An antibody Fv on a DUF1828 domain protein, one replacement at a time

A tyrosine on a target helix sits at the centre of this site, ringed by charged residues, and the starting antibody sets a tyrosine, a leucine and an alanine against it. The target is a DUF1828 domain-containing protein from Lactobacillus crispatus, and the binder is an antibody Fv, a heavy and a light variable domain. Everything here is computed, not measured: the structures are predicted, and each verdict on binding is read from the modelled interface.

Target sequence: MDVYSNSDSLLINRIFDSDDRTTYEMKFLDLNKEEIRVSYVKKEKRYTDEGYTLYLLSEKRKECRLDTLSPELYGALDKIAKKYGVTLINNELMIDKDSSENNIKHYEMANLLNCILAINSLIRFTDIFAHN
Starting design: VH: DVQLQESGPSLVKPSQTLSLTCSVTGDFVPGLAWSWIRKFPGNRLEYMGYVLSPYHAKYNPSLKSRISITRDTSKNQYYLDLNSVTTEDTATYYCANNSLIYWGQGTLVTVSA VL: DIVLTQSPATLSVTPGNSVSLSCRASQSISFLLHWYQQKSHESPRLLIKAADERVSGIPSRFSGSGSGTDFTLSINSVETEDFGMYFCQQDLSTVYTFGGGTKLEIK

Modelled complex:
Amino acid sequence: MDVYSNSDSLLINRIFDSDDRTTYEMKFLDLNKEEIRVSYVKKEKRYTDEGYTLYLLSEKRKECRLDTLSPELYGALDKIAKKYGVTLINNELMIDKDSSENNIKHYEMANLLNCILAINSLIRFTDIFAHN
Amino acid sequence: DVQLQESGPSLVKPSQTLSLTCSVTGDFVPGLAWSWIRKFPGNRLEYMGYVLSPYHAKYNPSLKSRISITRDTSKNQYYLDLNSVTTEDTATYYCANNSLIYWGQGTLVTVSA
Amino acid sequence: DIVLTQSPATLSVTPGNSVSLSCRASQSISFLLHWYQQKSHESPRLLIKAADERVSGIPSRFSGSGSGTDFTLSINSVETEDFGMYFCQQDLSTVYTFGGGTKLEIK
């Protein structure tokens, strides 16, 4: 019948589940006003944004006639990610399950979400500087 | 540099699924989106959609119920599946990167009985 | 649903003369308009990005102008290698749309 069940909180919904991964949709909006999605890759025991955050950033920057991702900006994003325990590799944000000493349920997924939100917020501030 | 090449059948019968492969060589950057575009007889271009990752793809609304664009990162390949084709789907099909700077050479697909 | 209307559909020109091609958008797309050339049996080639920025390697006889809804591609002193199709493309929506094209042919 249904592939998915609503076993999560009001803010997090499981929207897809396969042998490879589970995808969650969160009641938080990105720069396109779309709900943020995070996938859990089962074999790697890893949460990931599947590269969407930096893709969206690249698209928004060209709307302001900015270069896509400079080395300086990429370095700043990497520093932000590290503060959340998130790894940025090849435009993908990821965090391993159980990578923290914290026992709070879904702690790593929440950190990835907070990282995504922080990066989205940073982009909104750079729009102020991109005005012609 | 990035090079793209389309492959697949040149003839498909009505009601069947059109399946094409885009093979990418050169510098590959995971997380970049890759697109499919088609050119109809009469030179009209239509953007079909893109894929970024297994769950992040976006399609032209006119094709949404019939189209699937997917990727296999281990093979550096991108796929187009277009279901329930008709003669109106006869076109030259191109793959391209999302900025539409790098295009494949195009492959003509004819839909006829 | 951003519709791009290109005119004229066909433009016959003697080499050495100058031409202008029009692209009109159904709503404002700011400067997010790109121009492509497609010669027979070739893939589309980007000429002008963001309305007026010539891509590296494109001859200086190509130039673009406009913003909002009205855009123009100008070719000064057309050469025989310039004949073919020209398309505009909007980049405001992530589902891009193209104009119907203008065929540039020898008179």

Residues are numbered sequentially along each chain as shown. The prefix H: marks the binder's heavy chain and L: its light chain; residues of the target are called target residues. The central tyrosine is target Tyr55. Around it lie target Glu59 and Lys62 on helices, and target Glu50, Glu63 and Arg65 in loops. In the starting model, H:Ala33, H:Tyr50 and H:Leu52 rest against target Tyr55, while L:Glu53 forms a salt bridge with target Arg65. Each design below is compared with the parent, the best design up to that point.

Q: A design has phenylalanine in place of H:Tyr55, in the second heavy-chain loop (CDR-H2). How does it compare with the starting design?
A: Predicted binding is improved, and this design becomes the parent. The tyrosine lies against target Phe16 and Thr23, and the phenylalanine keeps both contacts. Its backbone also hydrogen-bonds to target Arg37, and H:Tyr50 gains a hydrogen bond to target Tyr55. A likely reason is that the ring matters here and its hydroxyl does not, since phenylalanine offers the same aromatic face without a polar group to satisfy.

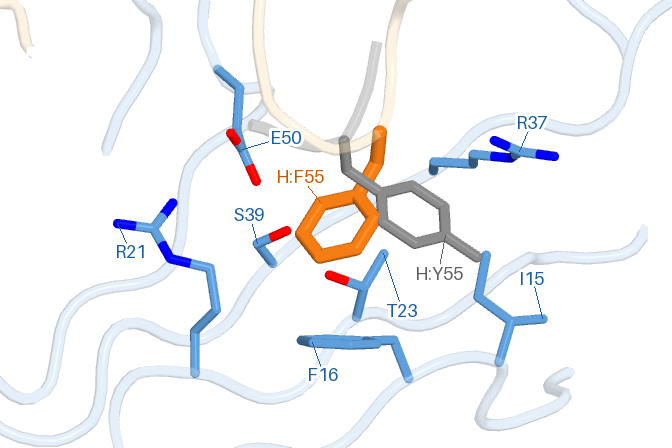
Phenylalanine in place of H:Tyr55, with the old side chain in gray, the new one in orange and target residues including Phe16, Thr23 and Arg37 in blue. Dashes in these pictures mark polar contacts in a single prediction; a bond that most other predictions lack is treated as absent in the text.

Q: The next design has serine in place of L:Asp91, in the third light-chain loop (CDR-L3). What does the smaller, uncharged side chain do?
A: Predicted binding is greatly reduced, and the parent stays. In the parent, L:Asp91 forms a salt bridge with target Lys62, though it also lies near target Glu59, which carries the same charge. With serine, the model no longer settles on a reliable placement. Losing the charge pairing with the lysine is the probable cause, and it seems to outweigh any relief from the nearby glutamate.

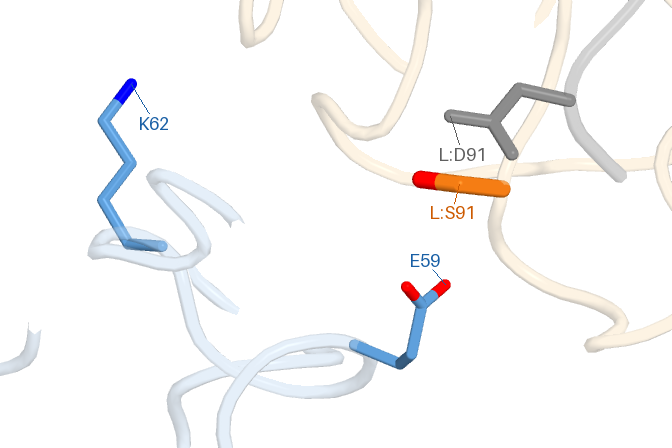
Serine in place of L:Asp91, with target Glu59 and Lys62.

Q: H:Phe55 now sits in CDR-H2. What if arginine takes its place?
A: This time predicted binding is greatly reduced, so phenylalanine remains. It had been lying against target Phe16 and Thr23, with its backbone bonded to target Arg37; the arginine design has no dependable pose from which to read new contacts. Arginine is long and charged, and probably cannot stand in for an aromatic ring against this surface.

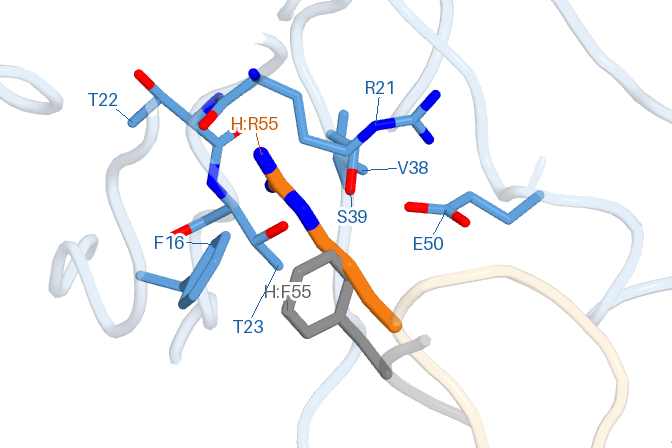
Arginine in place of H:Phe55, laid onto the earlier design's pose, with target residues including Phe16, Arg21 and Thr23.

Q: In the third heavy-chain loop (CDR-H3), a design has aspartate in place of H:Asn98. The two side chains are nearly the same size, so what does the added charge do?
A: It goes with greatly reduced predicted binding, and the parent is unchanged. H:Asn98 touches target Tyr55 and hydrogen-bonds to target Glu59. Aspartate would bring a negative charge to a residue that is already negative, and repulsion is the simplest explanation for the model losing its confidence in the complex.

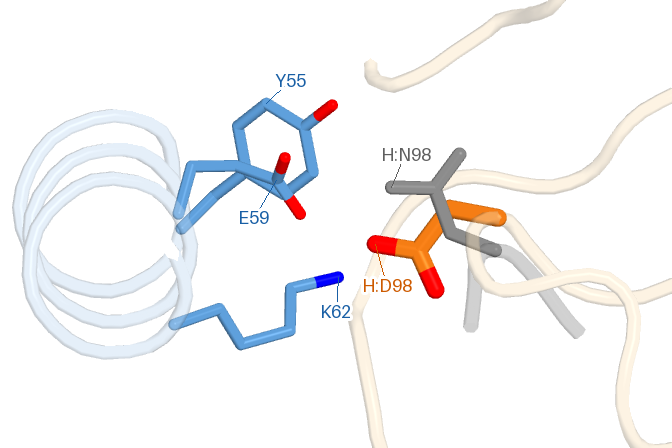
Aspartate in place of H:Asn98, with target Tyr55, Glu59 and Lys62.

Q: Three replacements arrive together: valine in place of H:Leu52 (CDR-H2), arginine in place of L:Phe31 (the first light-chain loop, CDR-L1) and asparagine in place of L:Asp91 (CDR-L3). What is their joint effect?
A: Together they leave predicted binding greatly reduced, and none is carried forward. In the parent, H:Leu52 covers target Gly51, Tyr52 and Tyr55, L:Phe31 lies on target Arg65, and L:Asp91 pairs with target Lys62. No trustworthy pose remains to show which loss counts most. One plausible contributor is the arginine, which would place a positive charge beside target Arg65, but the design cannot separate the three.

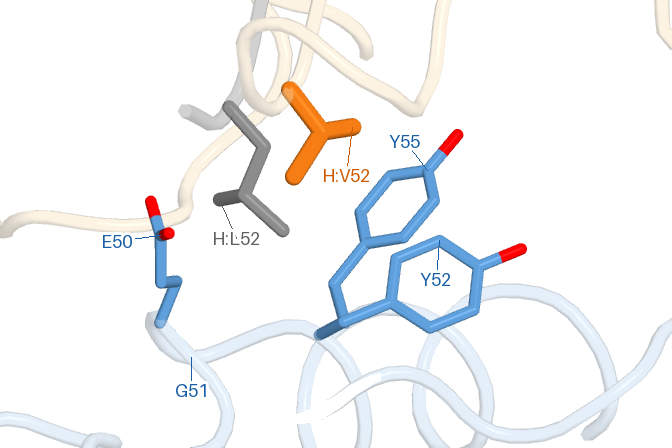
Valine in place of H:Leu52, with target Glu50, Gly51, Tyr52 and Tyr55.

Q: Histidine comes in place of H:Tyr50, in CDR-H2. Is a smaller aromatic residue enough here?
A: Not according to the model: predicted binding is greatly reduced and the parent stands. H:Tyr50 both stacks its bulk against target Tyr55 and hydrogen-bonds to it. Histidine is smaller and more polar, so it probably covers the target tyrosine less well, although without a firm pose this cannot be checked.

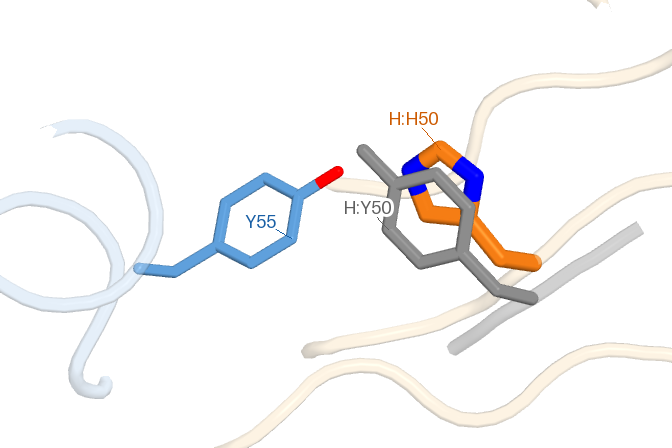
Histidine in place of H:Tyr50, with target Tyr55.

Q: In the first heavy-chain loop (CDR-H1), a design has glycine in place of H:Ala33, a change of a single methyl group. Does so little matter?
A: Predicted binding is reduced, though less severely than in the most damaging designs, and alanine stays. That methyl group rests against target Tyr55, and glycine has no side chain to offer in its place. The lost contact is a reasonable explanation, but the glycine model gives no reliable interface to confirm it.

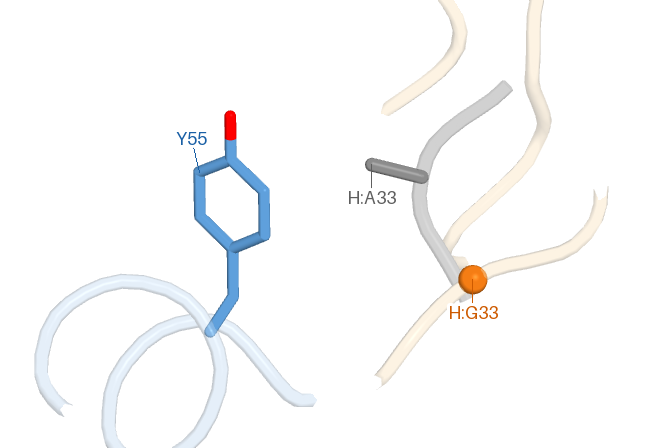
Glycine in place of H:Ala33, with target Tyr55.

Q: Also in CDR-H1, serine comes in place of H:Pro30, which sits at the edge of the site near target Asn91. What does a small polar residue do there?
A: Predicted binding is improved, and serine joins the parent. The proline makes only slight contact with target Asn91, whereas the serine hydrogen-bonds to target Glu92. H:Phe28 now also rests on target Asn90. One less welcome change is that H:Arg71 comes near target Arg21, which has the same charge. The new hydrogen bond probably helps, as proline's side chain cannot form one.

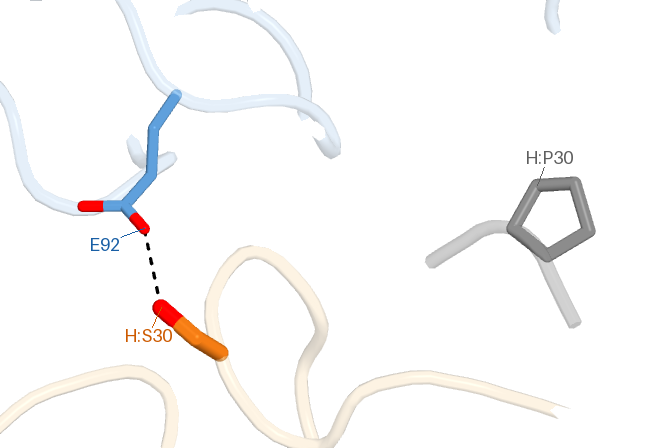
Serine in place of H:Pro30, with the old binder laid onto the new pose and target Glu92 shown.

Q: Another design combines glutamine in place of H:Phe55, valine in place of H:His56 (both CDR-H2) and lysine in place of H:Asn98 (CDR-H3). How does the set fare?
A: Predicted binding is reduced, and the parent keeps all three of its residues. The glutamine still touches target Thr23, and adds contact and a backbone hydrogen bond to target Glu50, but gives up target Phe16 and the backbone bond to Arg37. Valine keeps target Tyr52 and loses Arg37. Lysine lies on target Tyr55, with no salt bridge to Glu59 seen. Elsewhere, H:Gly31 and H:Ser53 gain hydrogen bonds, to target Asn91 and Glu50, while H:Arg71 loses a salt bridge with Glu50. Loss of the aromatic ring may contribute, but the three effects are not separated.

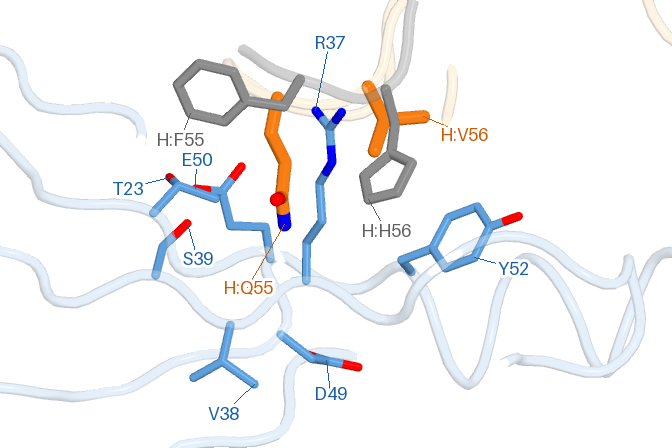
Glutamine in place of H:Phe55 and valine in place of H:His56, with target residues including Thr23, Arg37, Glu50 and Tyr52.

Q: Leucine comes in place of H:Phe28, in CDR-H1. Does this spot need a ring?
A: Predicted binding is essentially unchanged, and the parent keeps its phenylalanine. Both side chains rest on target Asn90, so it appears that either greasy residue can fill this peripheral place.

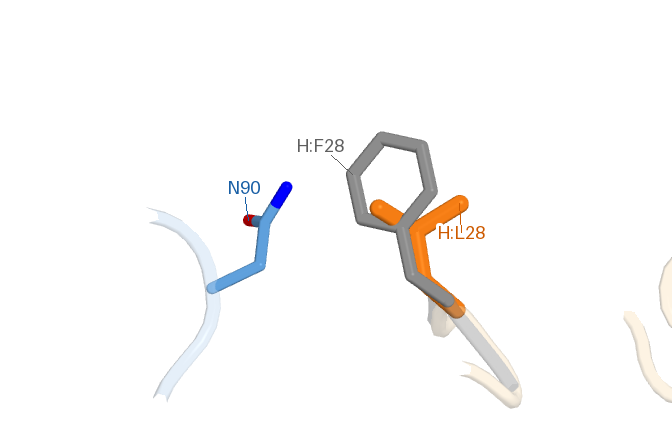
Leucine in place of H:Phe28, with target Asn90.

Q: Three more replacements come as a set: proline in place of H:Ala33 (CDR-H1), serine in place of H:Pro54 (CDR-H2) and glutamate in place of L:Thr94 (CDR-L3). What do they do together?
A: They give improved predicted binding, and all three enter the parent. The proline keeps target Tyr55 and reaches Leu66. H:Ser54 hydrogen-bonds to target Glu50 through both side chain and backbone, where the proline had made only slight contact. L:Glu94 hydrogen-bonds to target Tyr55 despite lying near Glu59, which has the same charge. There are losses too, including the contact of L:Phe31 with target Arg65. The added polar contacts offer a likely reason, but no single replacement can be credited.

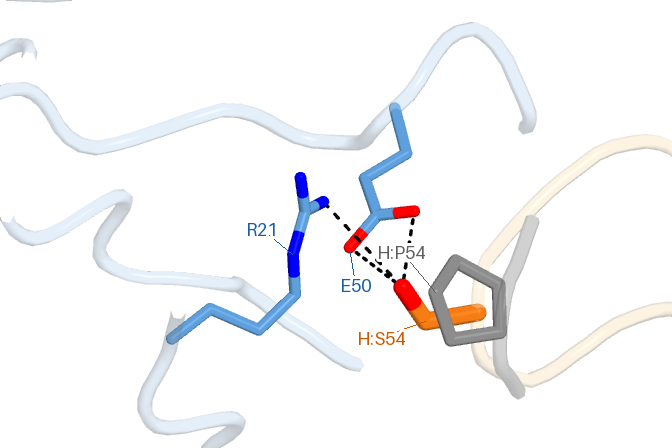
Serine in place of H:Pro54, with target Arg21 and Glu50.

Q: H:Ser30 is now part of CDR-H1. What if leucine takes its place?
A: Predicted binding is greatly reduced, and serine stays. The serine hydrogen-bonds to target Glu92, and its backbone to target Asn90; the leucine finds no lasting contact with the target. Contacts with target Leu66 and Asp67 also disappear, although L:Phe31 and L:Glu53 regain target Arg65. A greasy side chain cannot replace the serine's hydrogen bond, which is probably part of the cost.

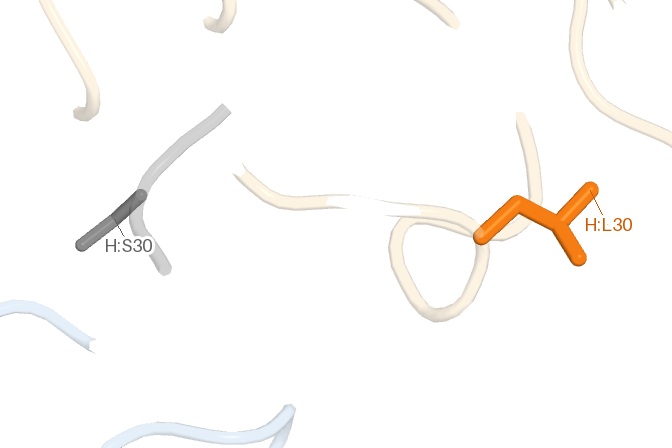
Leucine in place of H:Ser30, with the old binder laid onto the new pose; no target residue is close enough to be drawn.

Q: A further set has alanine in place of H:Ser53, lysine in place of H:Ala57 (both CDR-H2) and serine in place of L:Asp91 (CDR-L3). How does it compare?
A: Predicted binding is improved, and the whole set is carried forward. H:Ala53 still rests on target Glu50, and residue H:57 lacks a stable target contact before and after. L:Ser91 keeps a backbone hydrogen bond to target Lys62 but gives up the aspartate's salt bridge with Arg65, while L:Asp52 gains one. The same serine was costly on its own in an earlier parent, so its effect seems to depend on its surroundings; perhaps L:Asp52 now supplies the needed charge. Contacts with target Leu66 and Asp67 vanish here too, so their loss alone cannot explain the leucine result above.

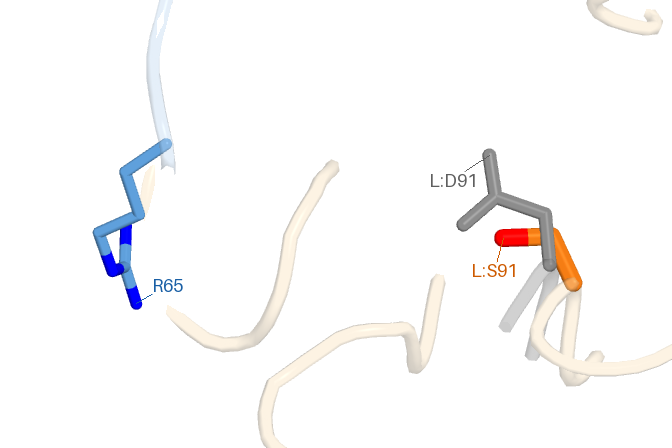
Serine in place of L:Asp91, with target Arg65.

Q: Glutamate comes in place of H:Phe55, in CDR-H2. Can a negative side chain work there?
A: Predicted binding is greatly reduced, and the parent holds. By now the phenylalanine lies among target Thr23, Arg37, Asp49, Glu50 and Tyr52. Glutamate loses the ring and adds a negative charge near two acidic target residues, a probable source of trouble. The model gives no reliable new pose.

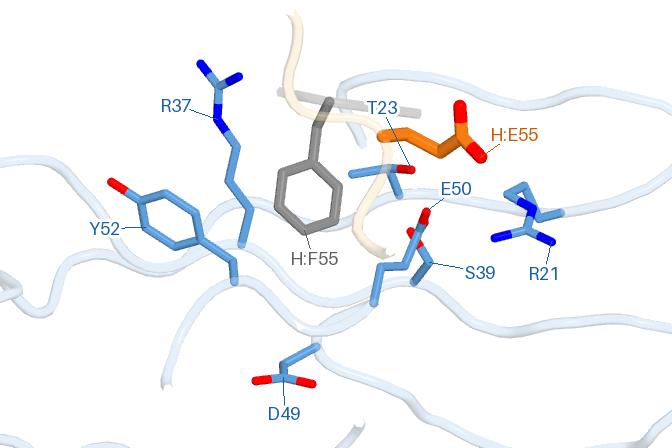
Glutamate in place of H:Phe55, laid onto the earlier design's pose, with target residues including Thr23, Arg37, Asp49 and Glu50.

Q: Three light-chain replacements come together: glutamine in place of L:Asp52 (CDR-L2), and valine in place of both L:Ser91 and L:Leu92 (CDR-L3). What follows?
A: Predicted binding is reduced, and the parent is kept. The binder shifts in the model. Glutamine has no charge with which to hold target Arg65, and the salt bridge from L:Glu53 disappears as well. The backbone hydrogen bonds from L:91 and L:92 to target Lys62 are lost, as is the contact of L:Leu92 with Glu63. A few new contacts form around target Tyr55 and Leu66. Weaker charge pairing with the arginine is a likely factor, but the replacements cannot be told apart.

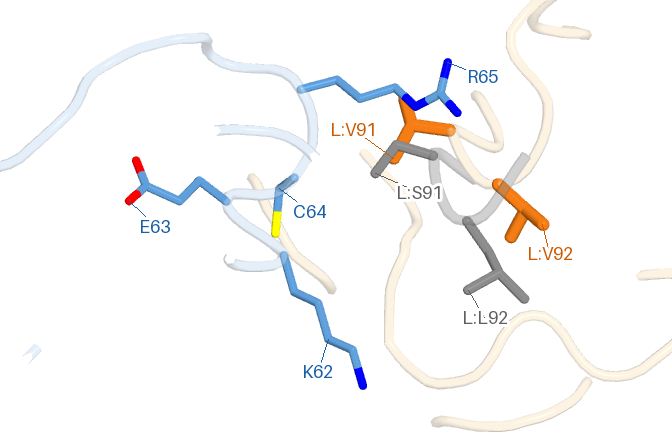
Valine in place of L:Ser91 and of L:Leu92, with target Lys62, Glu63, Cys64 and Arg65.

Q: A design has tryptophan in place of H:Leu32 (CDR-H1), leucine in place of H:Ala53 and alanine in place of H:Phe55 (both CDR-H2). What becomes of the interface?
A: Predicted binding is greatly reduced, and none of the three is kept. The pose moves. Tryptophan only grazes target Asn91, leucine still rests on Glu50, and H:Ala55 keeps just a backbone hydrogen bond to Glu50. H:Ser30 loses target Glu92 and H:Tyr50 loses its hydrogen bond to Tyr55. New polar contacts, including a salt bridge from H:Lys58 to target Glu34, do not make up for this. The missing ring at H:55 is a plausible cause, though not an isolated one.

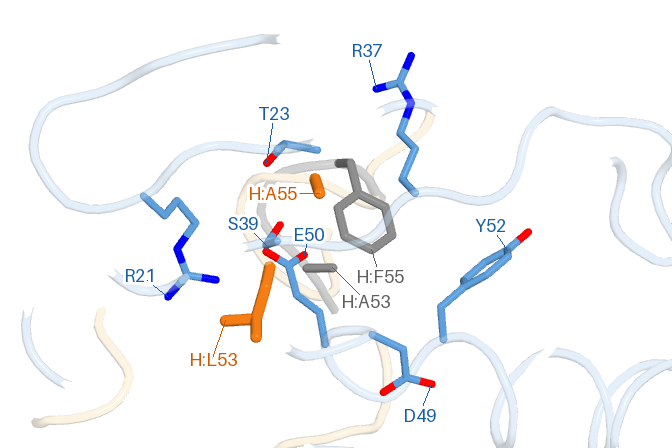
Alanine in place of H:Phe55 and leucine in place of H:Ala53, with target residues including Thr23, Arg37, Glu50 and Tyr52.

The best design overall is therefore the one that brought in H:Ala53, H:Lys57 and L:Ser91, on top of the replacements already kept. Its predicted binding is greatly improved over the starting design.

Final design: VH: DVQLQESGPSLVKPSQTLSLTCSVTGDFVSGLPWSWIRKFPGNRLEYMGYVLASFHKKYNPSLKSRISITRDTSKNQYYLDLNSVTTEDTATYYCANNSLIYWGQGTLVTVSA VL: DIVLTQSPATLSVTPGNSVSLSCRASQSISFLLHWYQQKSHESPRLLIKAADERVSGIPSRFSGSGSGTDFTLSINSVETEDFGMYFCQQSLSEVYTFGGGTKLEIK

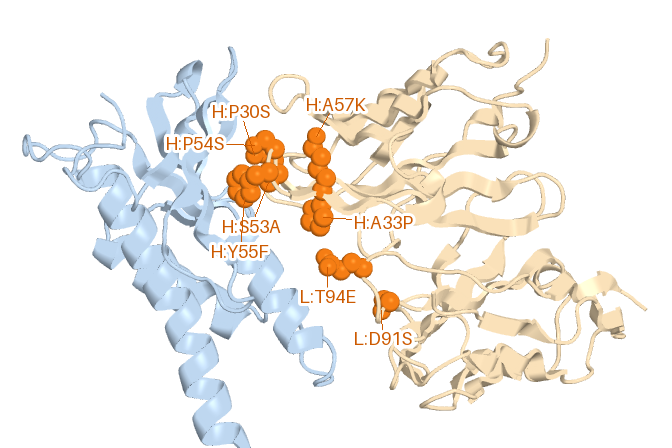
The whole final complex, with the target in pale blue, the binder in pale orange and the side chains that differ from the start as orange spheres.

What, then, does this target want from a binder? The predictions favor an aromatic, uncharged residue at H:55, where phenylalanine does better than tyrosine. Arginine and glutamate fare badly there, and glutamine and alanine appear only in sets that lose ground. Against target Tyr55, they favor keeping tyrosine at H:50 and more than glycine at H:33; proline at H:33 and leucine at H:52 look suitable, but were judged only alongside other changes.

At the edge, H:30 favors a small polar serine over proline or leucine, while H:28 accepts phenylalanine or leucine. H:54 appears to suit serine, beside target Glu50. At H:98, near target Glu59, asparagine is the safe choice and aspartate the one to avoid; lysine was seen only in a weaker set.

The light chain's task is mostly charge. Acidic residues at L:52 and L:53 match target Arg65, and an arginine at L:31 is a doubtful choice beside it. L:91 depends on context: aspartate is favored in the early parent, yet serine is accepted in the final one. Overall, the predictions favor a greasy, aromatic heavy-chain centre with polar and acidic contacts around it, and advise against placing like charges together.